The starting design is a nanobody of 123 residues that rests its CDR2 and CDR3 loops on the helices of an HPt domain-containing protein from Wenzhouxiangellaceae. All structures here are computed, and the effect of each mutation is inferred from the predicted interface rather than measured.

Target sequence: MTKPLLCPSQLAEIRALEKVRPGFPEQMLALFGEAARESLDGCFGAWLSEDGPQLQSFAHRLKGTAASFGALELRQKAERLEIDAGRETPIERQRLTDIEQTIEATRQAYADWLSRT

Starting nanobody: QVQLVESGGGLVQAGGSLRLSCAASGRTFDDYTMGWFRQAPGKERESVAAILGGSDFAHYADSVKGRFTISRDNSKNTVYLQMNSLKPEDTAVYYCAAQRRAYIDVPEAYTYWGQGTQVTVSS

Here is the predicted structure of the unmutated complex.
């Protein structure tokens, strides 16, 4: 069974909270987008500067953001990037663009889930 | 035993500044979302600021944006709230809280709470 993009139990929690907090799932989607973009921009900046420790730091932040929002695939990719950045192994730009695509896929999965009331 | 202890509250004139601290003990909170809430007499408890687990991403209520700054120091297991340009409407008991999720303005999602510190802003 392939790992889902989003944690099902956390999505259920978010839906339950909408009953007492109108607009909560939309707030969560917006917050995820903002937090993930900030960390990704940091990753690209560190990558352009060839700053391995800074790349590792931003990858760590992205991993934390993904964990907080139940973004399972993104968390795994961010963790791998964090590990590899600490090894001074050259990081190809494609690793970052793949993460960017995973963030967008994750945002879209949230949006699709919201539309299926 | 897990504990969150707030300090740094007090009486200050409008326009002044205060820095609140939340010292955590009994476990590390590096991966926790830490939040500051406040409650004024006769009002509902409201989220003021939060800093997401495992990251430095911070979120603020509109009423404090630009004036308050949340930060964390994981080496000291401590979260801070720097409050600048204080107004009388900032008068409240301020609470530090922690959760495993990112449900920043949902008090029910926070599993650990401090006992609060009073902030009073005089005109």
């Amino acid at each position: 069974m392939t790992k889902p993009l989003l944690c099902p139990s956390q999505l259920a929690e978010i839906r339950a909270l909408e009953k007492v907090r109108p607009g909560f799932p939309e707030q969560m989607l917006a917050l995820f987008g903002e937090a993930a973009r900030e960390s990704l921009d940091g990753c690209f900046g560190a990558w352009l500067s060839e700053d391995g420790p800074q790349l590792q730091s931003f990858a760590h932040r992205l991993k934390g953001t993904a964990a907080s929002f139940g973004a399972l695939e993104l968390r795994q990719k961010a963790e791998r990037l964090e590990i590899d950045a600490g090894r001074e192994t050259p990081i190809e730009r494609q690793r970052l663009t793949d993460i960017e695509q995973t963030i967008e896929a994750t945002r879209q999965a949230y949006a699709d889930w919201l539309s299926r009331t | 035993q897990v504990q969150l202890v707030e300090s740094g509250g007090g009486l200050v004139q409008a326009g002044g500044s205060l820095r609140l601290s939340c010292a955590a003990s009994g476990r590390t909170f590096d991966d926790y979302t830490m939040g500051w809430f406040r409650q004024a007499p006769g009002k509902e408890r409201e989220s003021v600021a939060a800093i997401l687990g495992g990251s430095d991403f911070a979120h603020y209520a509109d009423s404090v944006k630009g004036r308050f700054t949340i930060s964390r120091d994981n080496s000291k297991n401590t979260v801070y709230l720097q409050m600048n340009s204080l107004k009388p409407e900032d008068t409240a008991v301020y609470y530090c809280a922690a959760q495993r999720r990112a449900y920043i303005d949902v008090p029910e999602a926070y599993t650990y709470w401090g006992q609060g510190t009073q902030v009073t802003v005089s005109s």

Numbering runs sequentially along each chain. In CDR3, Y103 lies among the target's I14, L17, F24 and M28 and hydrogen-bonds to its E13, which also forms a salt bridge with the binder's R101. Nearby, A102 meets the target's S68 and F69, I104 its L31, D105 its R21 and Q27, and V106 its L17, R21 and F24. In CDR2, F57 covers the target's L31, E34, A35 and E38, while D56 pairs with its R61. Each trial modifies the best design so far, called the reference.

The first trial combines G54->H in CDR2 with R101->K, A102->V and V106->I in CDR3, and predicted binding is stronger. H54 settles against the target's G64, which glycine only grazed. K101 keeps the salt bridge to the target's E13 without arginine's contact with Q10. V102 still meets the target's S68 and F69, and I106 its R21 and F24. Fuller packing may help, but this trial cannot apportion the credit. All four mutations enter the reference.

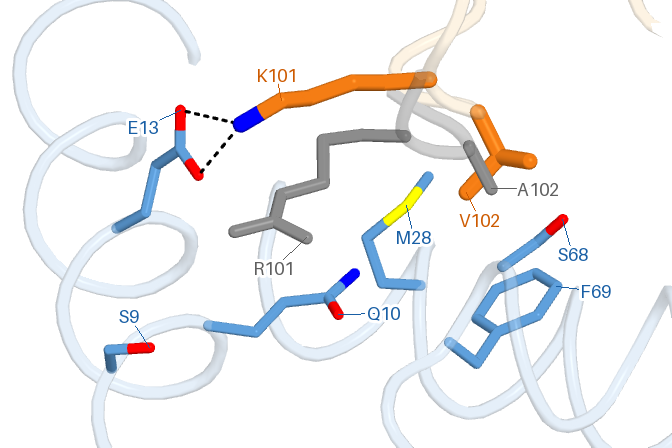
A102->V and R101->K beside the target's Q10, E13, S68 and F69, with old side chains gray, new ones orange and target residues blue. Dashes in these pictures mark polar contacts in a single prediction; the discussion ignores those that don't recur across predictions.

The second trial makes H54->G, Q99->T, V102->A and I104->L, and the variant is expected to be a much weaker binder. Position 54 gives up its packing on the target's G64, and the binder's F57 and H59 lose touch with the target's E38 and L31, respectively. A102 gains a backbone hydrogen bond to the target's S68, L104 stays on its L31, and position 99 has no lasting contact either way. A looser CDR2 may be responsible, though no single mutation can be blamed.

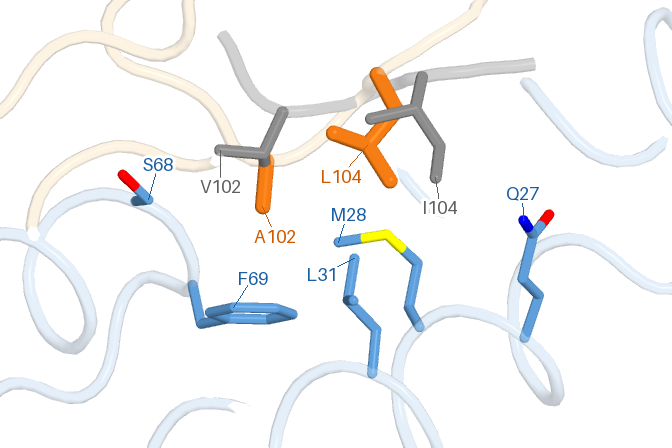
V102->A and I104->L near the target's Q27, M28, L31, S68 and F69.

Next comes I106->V alone, which is predicted to be harmful. Both side chains touch the target's R21 and F24, so the partners do not explain the difference, although isoleucine's extra carbon may fill the space better. The result supports this part of the first trial, and I106 stays.

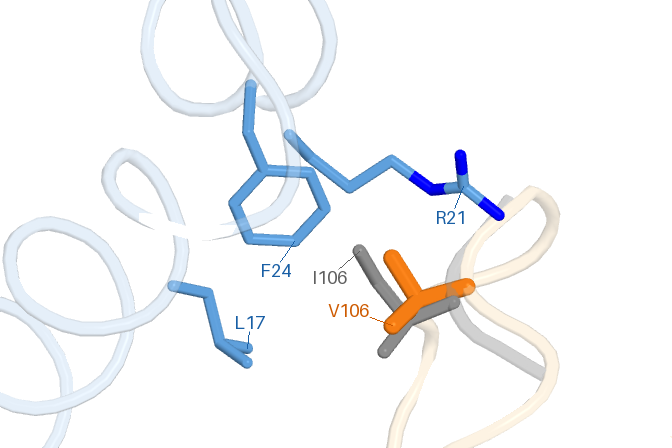
I106->V beside the target's L17, R21 and F24.

With I106->K, the nanobody is predicted to bind far more weakly, and the model finds no reliable placement for it. Lysine would put a positive charge beside the target's R21 and remove a branched hydrocarbon from its F24, either of which could be costly.

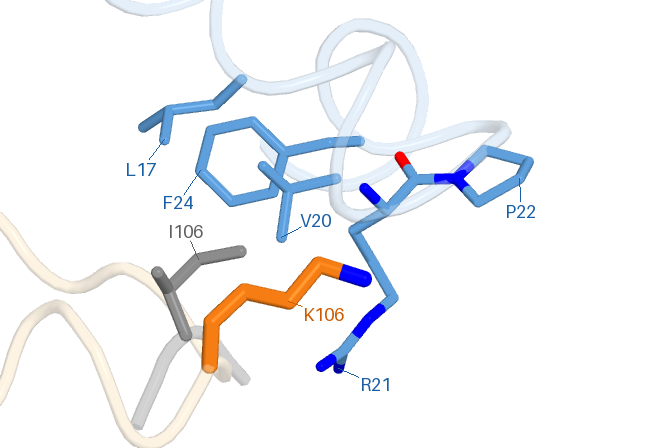
I106->K near the target's L17, R21 and F24, with the variant laid onto the earlier design's pose.

The fifth trial joins H54->G, V102->A, I104->L and I106->V, and predicted binding is weaker. Hydrogen bonds appear from the binder's D30, G53, G54, S55 and A102 to the target's H60, T65, S39, E38 and S68, respectively. Meanwhile V106 loses the target's F24, F57 its A35 and E38, and H59 its L31. The new polar contacts apparently do not repay the lost packing. Why the setback is milder than in the second trial, which shares three mutations, is unclear.

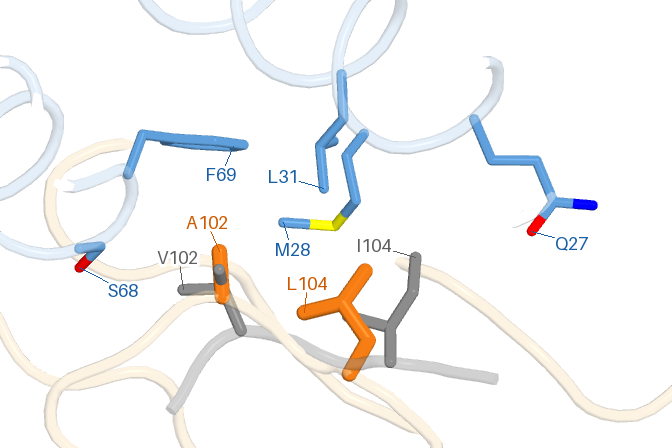
V102->A and I104->L in the fifth trial, with the target's Q27, M28, L31, S68 and F69.

In CDR2, S55->G is predicted to be very harmful. A backbone hydrogen bond with the target's R61 dwindles to a glancing contact, and the binder's L52 and F57 come away from the target's F69 and E38, respectively. Glycine gives a backbone more freedom, so serine may matter chiefly for the shape of the loop. S55 is retained.

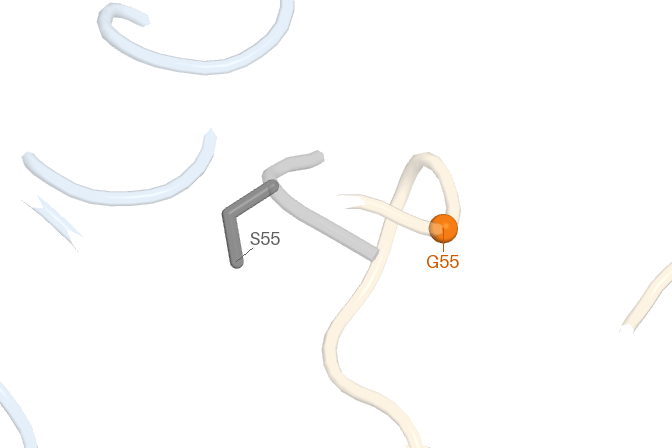
S55->G, with the old binder laid onto the new pose and no target residue close enough to be drawn.

The seventh trial, D105->S in CDR3, gives a design predicted to bind more tightly. Serine preserves both the backbone hydrogen bond with the target's R21 and the hydrogen bond to its Q27, and the binder's Y103 regains a contact with the target's M28 that lapsed in the first trial. Aspartate's starting salt bridge to R21 is already absent in the reference, so a small neutral side chain may do the same work at a lower cost in shedding water. S105 is carried forward.

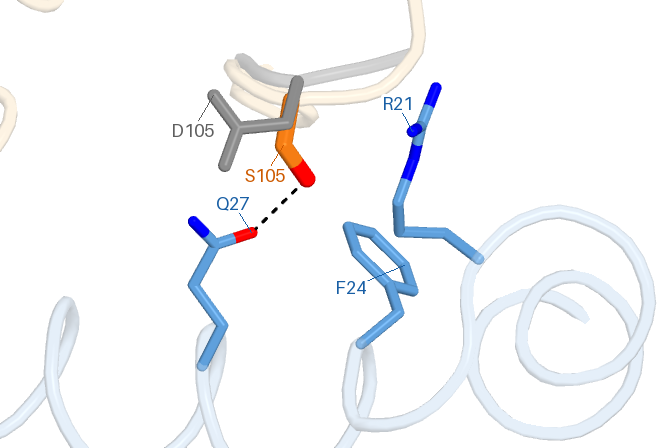
D105->S beside the target's R21, F24 and Q27.

After Y103->R, predicted binding is much weaker, and no dependable pose emerges. Tyrosine hydrogen-bonds to the target's E13 while lying against its I14, L17, F24 and M28. Arginine could in principle pair with the glutamate, but its charge probably suits these nonpolar surroundings poorly.

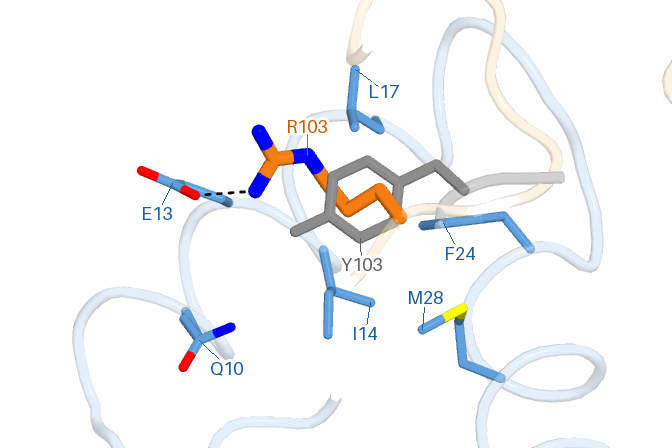
Y103->R among the target's E13, I14, L17, F24 and M28.

Restoring the starting arginine with K101->R yields a nanobody predicted to bind worse. Either residue forms the salt bridge with the target's E13, so the contacts leave the preference unexplained. Lysine's smaller charged tip may simply fit more easily, and the reference keeps it.

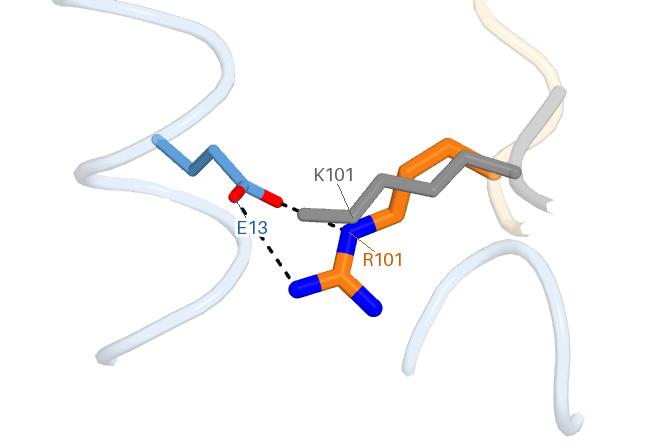
K101->R beside the target's E13.

The tenth trial brings together L52->Y, F57->Y, Y103->F and P107->G, and the result is expected to be a far weaker binder. Its position on the target is uncertain, so only the old contacts offer clues. L52 lies on the target's L31 and F69, and F57 on the helix from L31 to E38, where tyrosines would add bulk and polarity. F103 cannot hydrogen-bond to the target's E13, and replacing P107, which only brushes its R21, may loosen CDR3. Any of these could contribute.

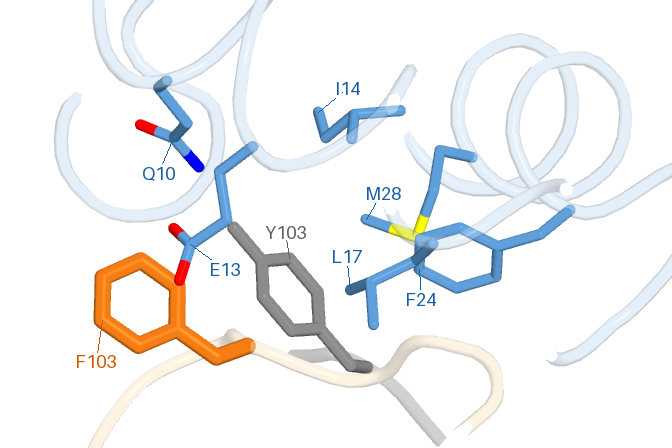
Y103->F near the target's E13, I14, L17, F24 and M28, with the variant laid onto the earlier design's pose.

With I106->M, the design is predicted to bind more weakly. Methionine keeps the target's F24 and reaches its L17, but leaves R21. Taken with valine and lysine, this suggests that the site favors isoleucine's size and branched shape as well as its nonpolar character.

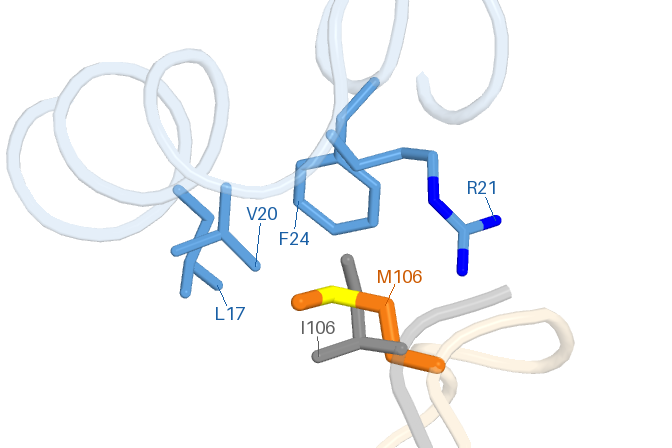
I106->M beside the target's L17, V20, R21 and F24.

The twelfth trial makes F57->R, K101->R, V102->F and I104->F, and predicted binding is far weaker, with no trustworthy pose. Aromatic rings may crowd the places where V102 meets the target's S68 and F69 and I104 meets its L31, while arginine removes the ring that covers its L31 and A35. Only K101->R has been tested alone, and its smaller predicted penalty suggests that the other mutations add to the damage.

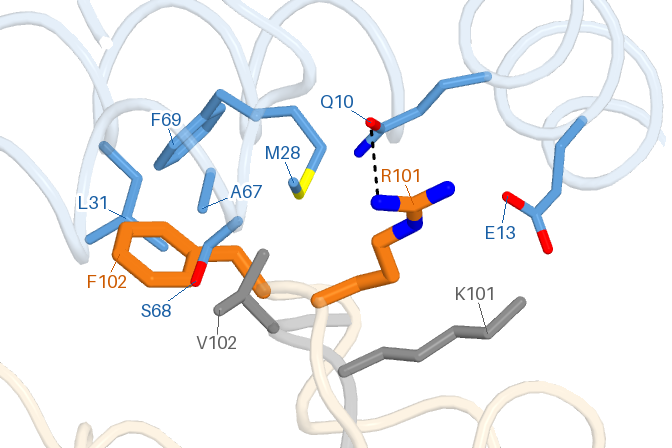
V102->F and K101->R near the target's E13, M28, S68 and F69.

V102->T is predicted to be very harmful. Threonine has nearly the shape of valine, with a hydroxyl in place of one methyl group, and it keeps contact with the target's F69 but loses S68. The likely cost is a polar group in a spot that suits hydrocarbon. V102 remains.

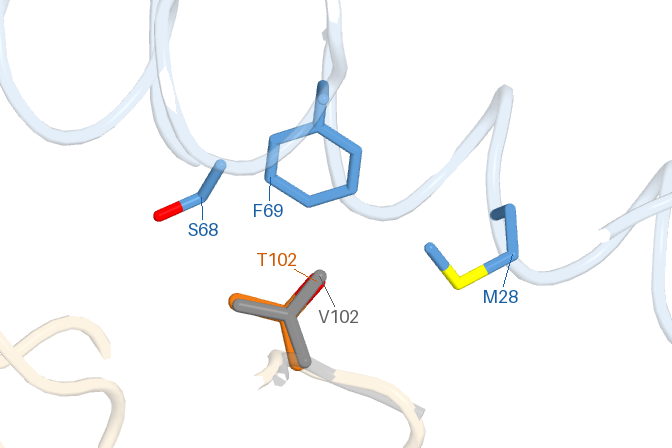
V102->T beside the target's M28, S68 and F69.

Tried alone, Y103->F gives a nanobody predicted to bind much worse. The ring still touches the target's E13, I14, L17, F24 and M28, and the binder's K101 even gains packing against E13, but the ring's hydrogen bond to that glutamate is gone. This points to the tyrosine hydroxyl as a key part of recognition, and its loss could account for much of the tenth trial's result.

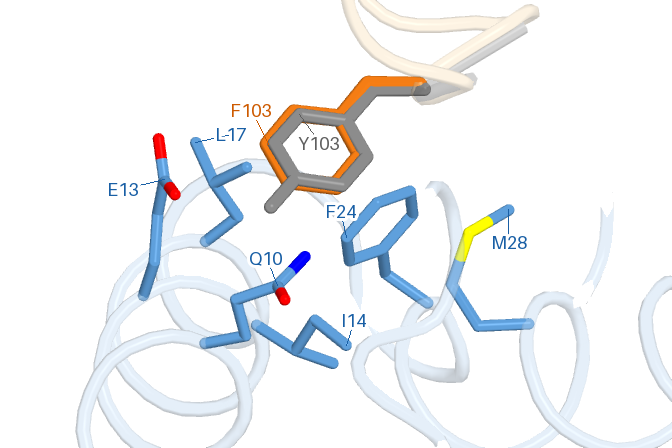
Y103->F among the target's E13, I14, L17, F24 and M28.

With Y103->H, predicted binding is again much weaker, and the pose cannot be assigned with confidence. Histidine can donate a hydrogen bond, but it is shorter and more polar than tyrosine. It probably cannot both reach the target's E13 and fill the nonpolar hollow beside it. Y103 stays.

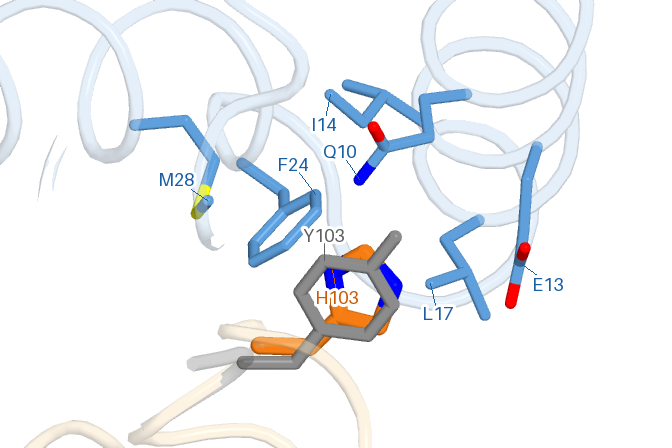
Y103->H among the target's E13, I14, L17, F24 and M28.

In CDR2, F57->I is predicted to be helpful. Isoleucine keeps the target's E34, A35 and E38, while both it and the binder's H59 let go of the target's L31. The binder's H54 and D56 gain backbone hydrogen bonds with the target's R61 and E38, respectively. The smaller side chain may let the loop settle closer, enough to offset bringing D56 near the like charge of E38. I57 is carried forward.

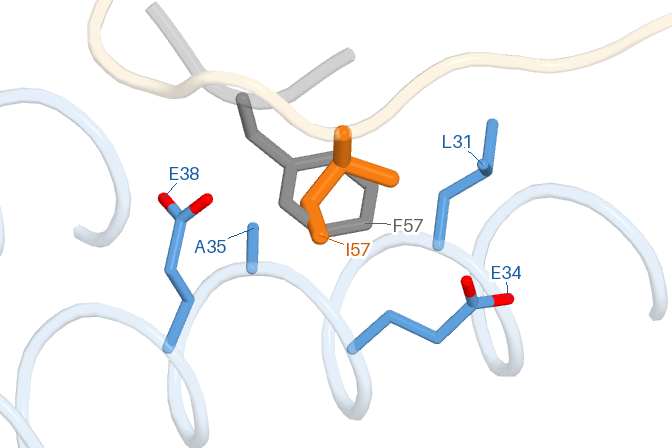
F57->I beside the target's L31, E34, A35 and E38.

This design is the best overall. It carries G54->H, F57->I, R101->K, A102->V, D105->S and V106->I, has a confidently modelled interface, and is expected to be a much stronger binder than the starting nanobody.

Final nanobody: QVQLVESGGGLVQAGGSLRLSCAASGRTFDDYTMGWFRQAPGKERESVAAILGHSDIAHYADSVKGRFTISRDNSKNTVYLQMNSLKPEDTAVYYCAAQRKVYISIPEAYTYWGQGTQVTVSS

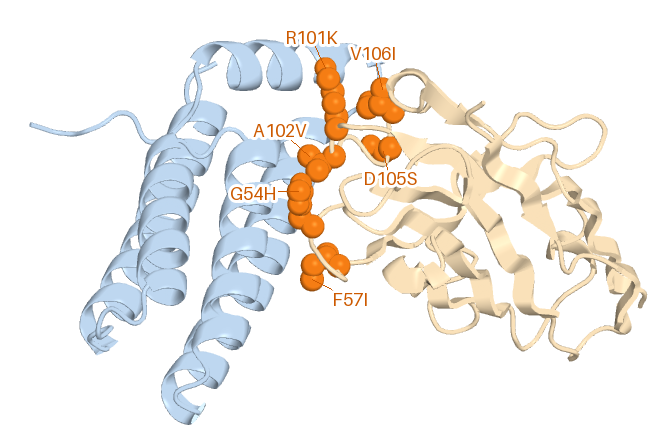
The whole final complex, with the target pale blue, the binder pale orange and the side chains that differ from the start as orange spheres.

The predictions favor a binder centered on tyrosine at 103, with its ring among the target's I14, L17, F24 and M28 and its hydroxyl directed at E13. Around it they favor lysine at 101 for the salt bridge to the target's E13, nonpolar valine at 102 against its S68 and F69, small neutral serine at 105 by its R21 and Q27, and isoleucine at 106 against its L17, R21 and F24. In CDR2 they favor isoleucine at 57 on the target's E34, A35 and E38, with serine retained at 55. The modelled interface also uses L52 and I104 on the target's L31, H54 on its G64 and D56 paired with its R61, though none of these is tested alone.

The predictions argue against replacing Y103, placing a polar group at 102, a positive charge at 106 or glycine at 55, and trading close packing for scattered hydrogen bonds. Even conservative exchanges, such as arginine at 101 or valine or methionine at 106, weaken predicted binding, which suggests that this target asks for the right shape as well as the right chemistry.